A nanobody against a putative restriction endonuclease domain

The target is a putative restriction endonuclease domain-containing protein from Actinomycetes: MNGKLGVKAVLDGDHGRIIAWLTQICMQSGEGRWLFPEQGLRIETHRKGNARPDGLLAPIDTFVGQGEWADPEGVLMVVEVTSGDSDTDRRDRAEKPRAYAETGLPVYLLIDRDTCEVKVHSAPDGVRYEQVVTVPFGKSVALPDPVGIELDTEPLKDWVH

The starting binder is a 121-residue nanobody: QVQLQESGGGLVQAGGSLRLSCAASGTILIILLMGWYRQAPGKEREFVAAIPLNGRIYYADSVKGRFTISRDNAKNTVYLQMNSLKPEDTAVYYCAVEAFDLGSGRVGLYWGQGTQVTVSS

Predicted complex (target, then binder):
């Protein structure tokens, strides 16, 4: 268990490495879109419906003029990376897939560092994601339309802590 | 903490040129994206240009051919060369940087305080 010292900072550093890696992949893959870190989204009408995903893939001008909690229209993918905090990770695995599907977010990418798996959720129907593809770290997985990226997950093996 | 310092704004006649600079400082491992946004009085902030660490440079249609974005990675500095300026380019210009901050261990998006550009007719 990484506690409260430099070891904890190392675990936080691997989180940042994963997001930087994804950002570089996304910047090479498509026209005029970007992976935005930690942008808040208004994802439902309920008071607890706001989220601040680890990454948001959207056209590069999507969040211009929006405040802390942006309208989710235009978002192509949301990304969560598990943090090692049990409550946060439970939400990433259970509550957030439902909330993101209800909002109509086309793709939800979960990078689960505890199970060493990547979960790609797609085809939201207003209730849940109809498609969930799980691969272990090291296997390639498709991020389907509208994302359209084939993701090589081998690098994630180095950032599990 | 990542901090941004903008400079180079001012008053210029239509048809003139200005060069904006923005330097990033702090405990930075990598700067993934540097860019410029602008906000005219009474209008929403709008995207101007962005230059990623690697790959394609992005420009808003309204500035293509007149503005050039560049970056100096050794100095963690982004530049906006603005040529053939028009009165409608009058705005506060904001620097934005997406960076991996070693202090937090997170990738974040950081904003400058803005620099005024005024283009007189």
């Amino acid at each position: 268990m990484n506690g409260k010292l430099g070891v904890k900072a190392v675990l936080d550093g691997d989180h940042g490495r994963i997001i930087a890696w994804l950002t570089q992949i996304c910047m090479q893959s498509g026209e005029g879109r970007w992976l935005f870190p930690e942008q808040g989204l208004r994802i439902e009408t309920h008071r607890k419906g706001n989220a601040r995903p680890d990454g948001l893939l959207a056209p590069i001008d999507t969040f211009v003029g929006q405040g802390e909690w942006a309208d989710p229209e235009g978002v192509l993918m949301v990304v969560e990376v598990t943090s090692g905090d049990s409550d946060t990770d439970r939400r990433d695995r259970a509550e957030k897939p439902r909330a993101y599907a209800e909002t109509g977010l086309p793709v939800y990418l979960l990078i689960d560092r505890d199970t060493c798996e990547v979960k790609v959720h797609s085809a939201p129907d207003g209730v849940r994601y109809e498609q969930v593809v799980t691969v272990p770290f090291g296997k390639s997985v498709a991020l389907p339309d509208p994302v359209g990226i084939e993701l090589d997950t081998e690098p994630l093996k180095d950032w599990v802590h | 903490q990542v901090q941004l310092q903008e400079s180079g704004g001012g008053l210029v006649q239509a048809g003139g040129s200005l060069r904006l600079s923005c330097a990033a400082s702090g405990t930075i491992l990598i700067i993934l994206l540097m860019g410029w946004y602008r906000q005219a009085p009474g209008k929403e902030r709008e995207f101007v240009a962005a230059i990623p660490l690697n790959g394609r440079i992005y420009y808003a249609d309204s500035v293509k051919g007149r503005f050039t974005i560049s970056r100096d990675n050794a100095k963690n500095t982004v530049y906006l060369q603005m040529n053939s300026l028009k009165p409608e380019d009058t705005a506060v210009y904001y620097c934005a940087v997406e960076a991996f901050d070693l202090g937090s261990g997170r990738v974040g998006l950081y904003w400058g305080q803005g620099t005024q550009v005024t283009v007189s007719s």

Residues are numbered sequentially along each chain, not by an antibody scheme. All structures and binding effects here come from computation, not experiment.

The site combines a helical stretch of the target, from Gly13 to Gln28, with strand residues Trp34 and Pro37 and a loop carrying Ile60 and Val64. The binder's CDR3 lies against the helix and reaches the target's acidic Glu38 and Asp54. CDR1 and CDR2 gather around the target's Trp34, while framework residues meet the loop. Each step alters the incumbent, the best design so far.

With leucine 33 to tyrosine, in CDR1, the binder is predicted to hold the target more tightly. Leucine touched only the target's Trp34, whereas the longer aromatic side chain also reaches Ile60, plausibly covering more nonpolar surface. Tyr33 is carried forward.

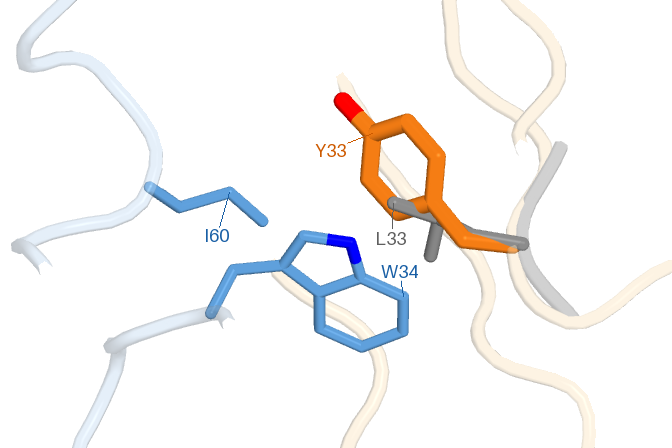
Leucine 33 to tyrosine beside Trp34 and Ile60, with the old side chain gray, the new one orange and target residues blue. The close-ups each come from a single predicted structure, whose polar contacts are dashed; the description keeps to bonds found in a majority of the models.

Predicted binding by the variant with proline 52 to leucine, glutamate 98 to threonine and leucine 109 to phenylalanine trails the incumbent's badly. The binder shifts on the target. In CDR2, position 52 trades the target's Met27 and Trp34 for Gln28. In CDR3, position 98 loses its hydrogen bonds to Thr23 and Trp34, while Phe109 spreads across Trp34, Phe36 and Pro37. No single change can be blamed, and none is kept.

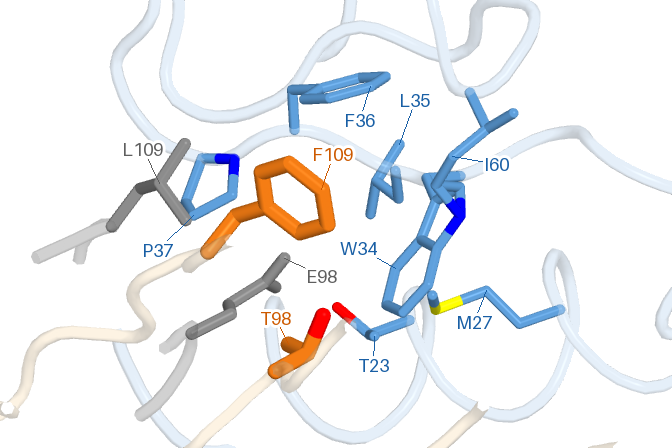
Glutamate 98 to threonine and leucine 109 to phenylalanine near the target's Thr23, Trp34, Phe36 and Pro37.

As a result of glycine 105 to aspartate, in CDR3, predicted affinity is lost. The backbone hydrogen bond to the target's Gly16 survives, and new ones form to the backbone of Asp12, Gly13 and Gly16. But the carboxylate sits close to the target's Asp12, and repulsion may outweigh those gains. Glycine stays.

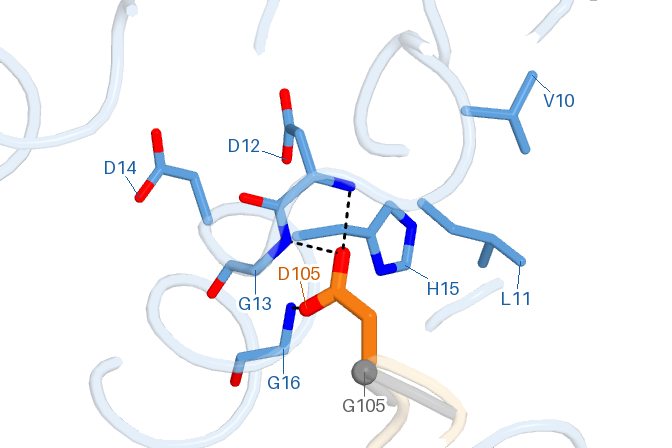
Glycine 105 to aspartate beside the target's Asp12, Gly13 and Gly16.

With leucine 109 to glycine, the binder is expected to bind far less tightly. Leucine rested on the target's Pro37, and without it the model finds no reliable placement for the binder. Glycine removes a nonpolar contact and loosens the backbone, and either could unsettle CDR3. The change is dropped.

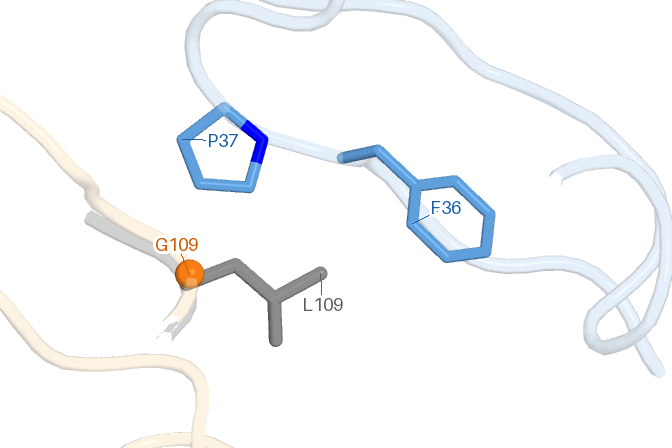
Leucine 109 to glycine, laid onto the earlier pose, near the target's Phe36 and Pro37.

Modelled binding by the tyrosine 33 to methionine variant resembles the incumbent's. Methionine keeps the contact with the target's Trp34 but not Ile60, so reaching Ile60 cannot be the whole reason tyrosine beat leucine. A long, largely nonpolar side chain against Trp34 may be enough. Tyrosine remains.

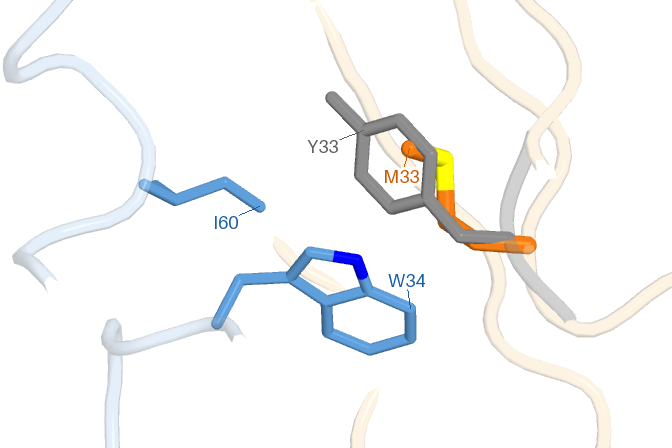
Tyrosine 33 to methionine beside the target's Trp34 and Ile60.

As a result of leucine 32 to phenylalanine, proline 52 to leucine and glutamate 98 to threonine, predicted affinity is gained. Phe32, in CDR1, keeps leucine's contacts with the target's Ala20, Thr23 and Gln24 and adds Trp34. Leu52 holds Met27 and Trp34 and adds Ile60. Thr98 gives up the hydrogen bond to Thr23 but keeps the one to Trp34.

Together they seem to give the tryptophan a snugger, uncharged surround. The changes at 52 and 98 also appeared in the shifted variant, so their effect apparently depends on their company. All three are carried forward.

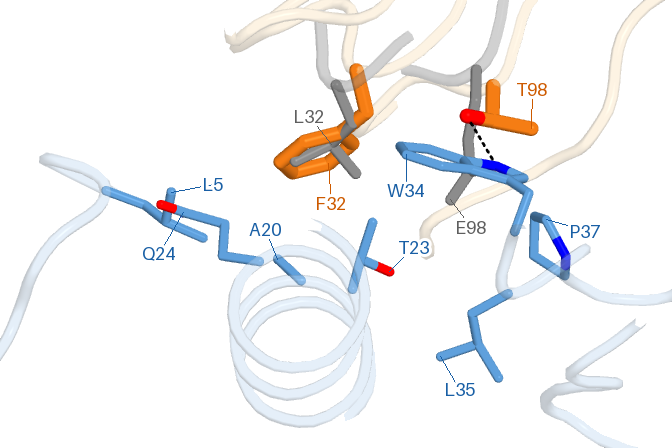
Leucine 32 to phenylalanine and glutamate 98 to threonine around the target's Ala20, Thr23, Trp34 and Pro37.

With glycine 105 to aspartate on this new incumbent, the binder is predicted to bind much less tightly. The aspartate hydrogen-bonds to the backbone of the target's Gly13, but the backbone bond to Gly16 is gone. The binder's neighboring Arg106 and Val107 also lose touch with His15 and Gly16, suggesting that the loop no longer sits flush against the helix. Glycine is retained.

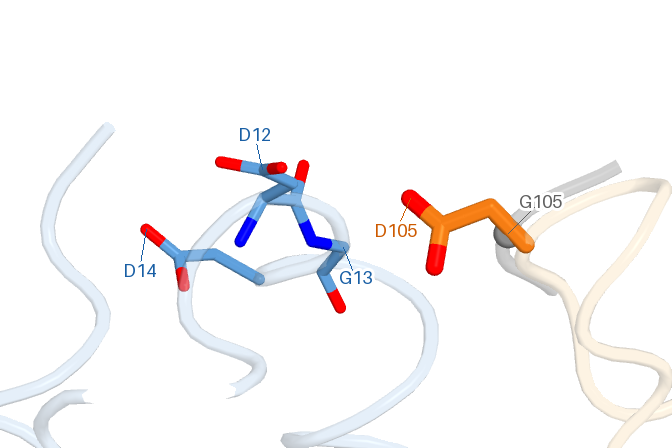
Glycine 105 to aspartate beside the target's Asp12, Gly13 and Asp14.

Computed binding by the variant with glycine 103 to glutamate and glycine 105 to aspartate falls behind the incumbent's. Position 103, in CDR3, makes no lasting contact either way. Asp105 leans on the target's Gly13 without the Gly16 bond, and the binder's Arg106 loses its salt bridge to the target's Asp54. Extra negative charge probably suits this acidic corner poorly, and neither change is kept.

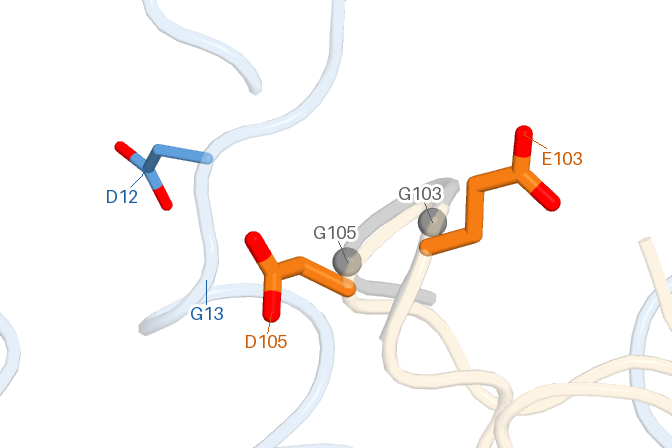
Glycine 103 to glutamate and glycine 105 to aspartate, with the target's Asp12 and Gly13.

As a result of tyrosine 33 to leucine, arginine 106 to lysine and leucine 109 to valine, much predicted affinity is lost. The binder moves, Leu33 lacks the contact with the target's Ile60, and Val109 still meets Pro37. Arginine bridged the target's Glu38 and Asp54, but lysine pairs only with Glu38, perhaps because its compact charged tip cannot span both. The causes are entangled, and the incumbent stands.

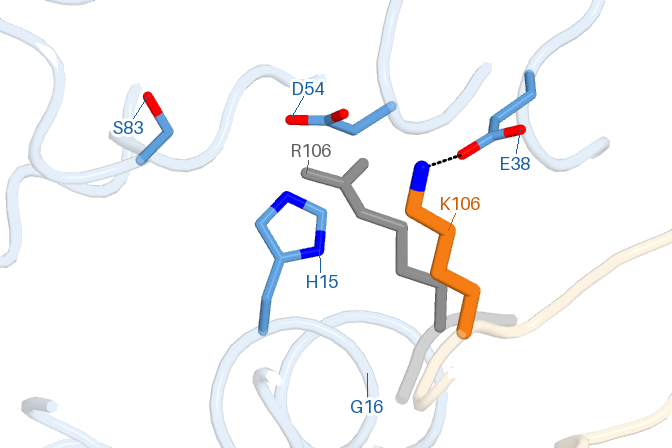
Arginine 106 to lysine near the target's His15, Glu38 and Asp54.

With isoleucine 30 to valine and glycine 105 to aspartate, the binder is modelled to bind less tightly. Neither residue at position 30, in CDR1, has a stable contact with the target. Asp105 again sits on the target's Gly13 and gives up the Gly16 bond. Its record alone makes it the likelier cause, and both changes are discarded.

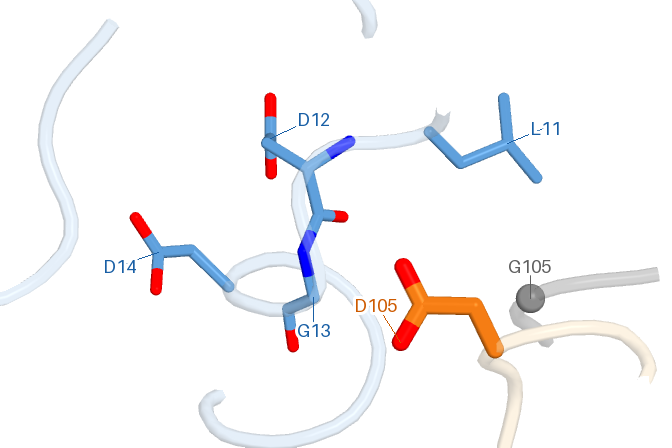
Glycine 105 to aspartate near the target's Leu11, Asp12 and Gly13.

Predicted binding by the variant with arginine 56 to leucine and valine 107 to asparagine lags far behind the incumbent's. No dependable pose emerges. Arg56, in CDR2, made a salt bridge to the target's Glu31 and hydrogen bonds to the backbone of Met27 and Gly30, which leucine's side chain cannot do. Val107 nestled among Gly16, Ile19, Ala20 and Pro37, a nonpolar patch unlikely to welcome an amide. Either loss could be responsible, and both originals stay.

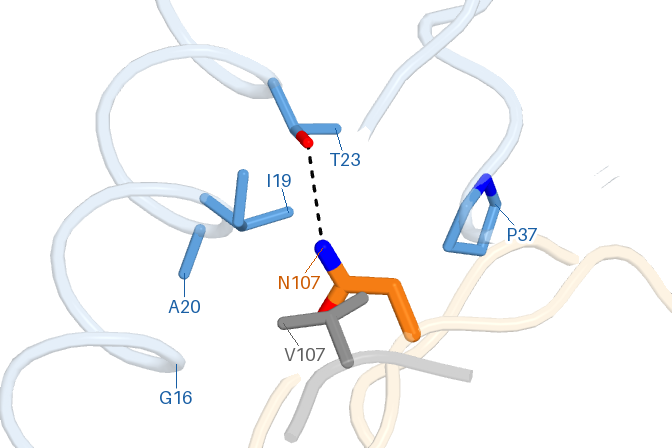
Valine 107 to asparagine among the target's Gly16, Ile19, Ala20 and Pro37.

As a result of arginine 106 to proline, expected affinity drops steeply. The binder has no convincing position on the target. Proline cannot replace the salt bridges to the target's Glu38 and Asp54, and its ring constrains the backbone next to the binder's Gly105, so both charge and loop shape may suffer. Arginine stays.

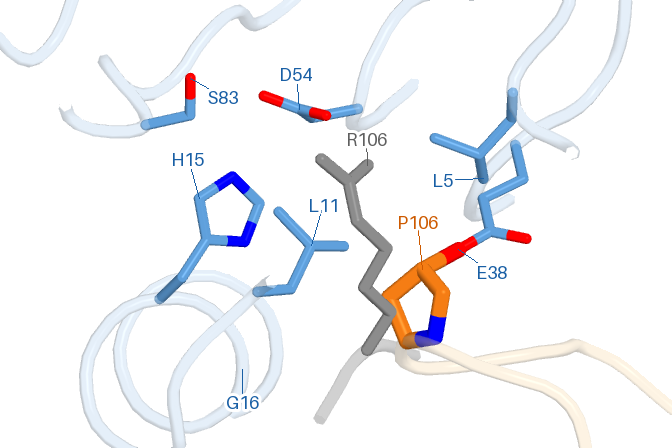
Arginine 106 to proline near the target's His15, Glu38 and Asp54.

With tyrosine 33 to aspartate and valine 107 to phenylalanine, the binder is predicted to bind far more weakly. Again its placement is uncertain. Aspartate would put a charge where tyrosine covered the target's Trp34 and Ile60, and phenylalanine may be too large for valine's niche by Ile19 and Ala20. The effects cannot be separated, and neither change survives.

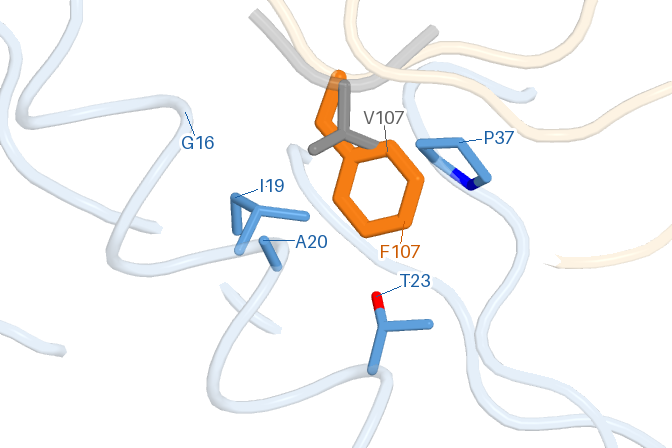
Valine 107 to phenylalanine, laid onto the earlier pose, among the target's Gly16, Ile19, Ala20 and Pro37.

Modelled binding by the variant with leucine 102 to aspartate and leucine 109 to phenylalanine surpasses the incumbent's. Phe109 keeps the contact with the target's Pro37 and adds Phe36, an attractive partner for an aromatic ring. Position 102, in CDR3, has no persistent contact before or after. The added packing is the visible explanation, though it is not isolated, and Phe109 was also part of the poorly faring variant in the second step. Both changes are carried forward.

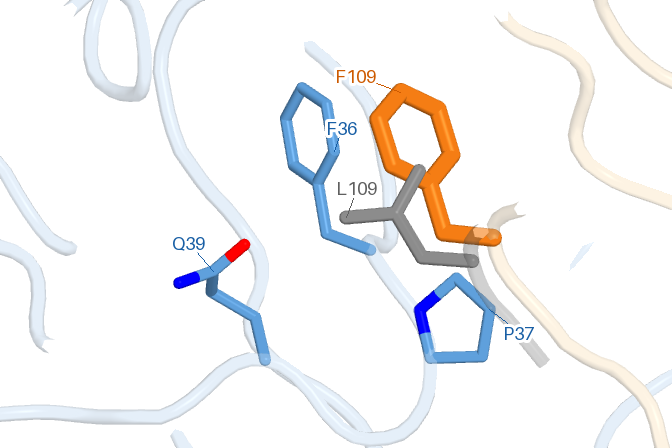
Leucine 109 to phenylalanine beside the target's Phe36 and Pro37.

As a result of tyrosine 33 to arginine, leucine 53 to isoleucine and threonine 98 to isoleucine, a great deal of predicted affinity is lost. The model cannot settle on a pose. Arginine would bring charge to the target's Trp34 and Ile60, Ile98 lacks the hydroxyl to hydrogen-bond with Trp34, and Ile53 reshapes a CDR2 side chain that lay on Met27. Any could matter, and all are dropped.

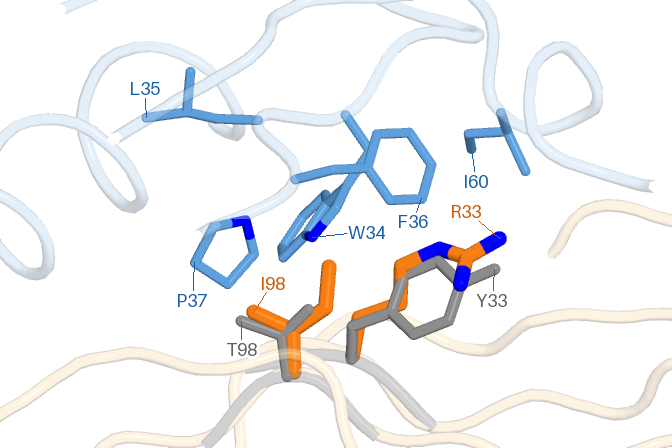
Threonine 98 to isoleucine and tyrosine 33 to arginine, laid onto the earlier pose, around the target's Trp34, Pro37 and Ile60.

With asparagine 54 to serine, phenylalanine 100 to isoleucine and glycine 108 to isoleucine, the binder is expected to bind much less tightly. No trustworthy pose is found. The binder's Asn54, in CDR2, touched the target's Met27. In CDR3, Phe100 covered Gly16, Arg17 and Ala20, while Gly108 only grazed Pro37. Losing the flat ring or crowding the glycine's spot could each be costly. The incumbent is unchanged.

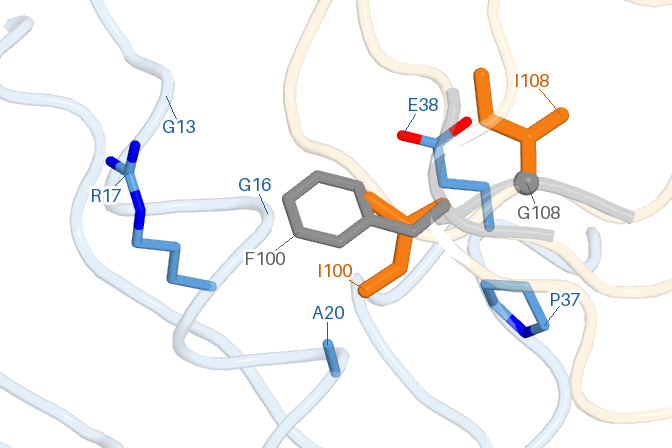
Phenylalanine 100 to isoleucine and glycine 108 to isoleucine, laid onto the earlier pose, near the target's Gly16, Arg17, Ala20 and Pro37.

The best design overall carries Phe32, Tyr33, Leu52, Thr98, Asp102 and Phe109. It is predicted to bind far better than the start, with a confidently modelled interface: QVQLQESGGGLVQAGGSLRLSCAASGTILIIFYMGWYRQAPGKEREFVAAILLNGRIYYADSVKGRFTISRDNAKNTVYLQMNSLKPEDTAVYYCAVTAFDDGSGRVGFYWGQGTQVTVSS

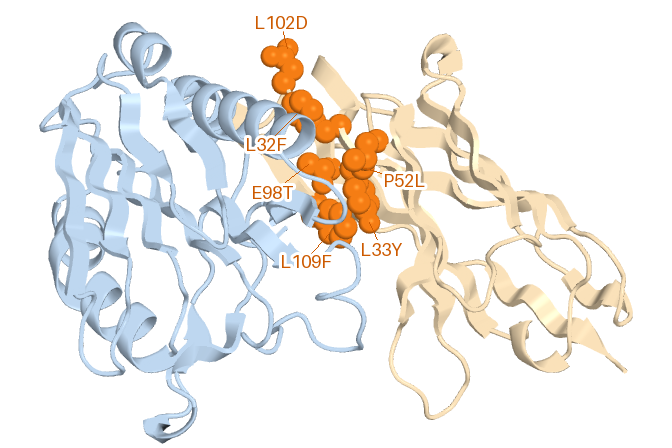
The final complex, with the target pale blue, the binder pale orange and side chains that differ from the start as orange spheres.

The predictions favor a binder that surrounds the target's Trp34 with uncharged side chains: phenylalanine at 32, leucine at 52 and a hydrogen-bonding threonine at 98, which gained as a set, plus tyrosine or methionine at 33. In that setting, phenylalanine at 109 covers the target's Phe36 and Pro37. Along the target's helix, the best design keeps a flat ring at 100, glycine at 105 and a small nonpolar valine at 107. Arginines at 56 and 106 answer the target's acidic residues, and framework Tyr37 and Phe47 rest on its Ile60 to Val64 loop.

The clearest things to avoid are aspartate at 105, proline at 106 and glycine at 109. Charge at 33, polarity or bulk at 107 and loss of Arg56 also look unfavorable, though these were seen only alongside other changes.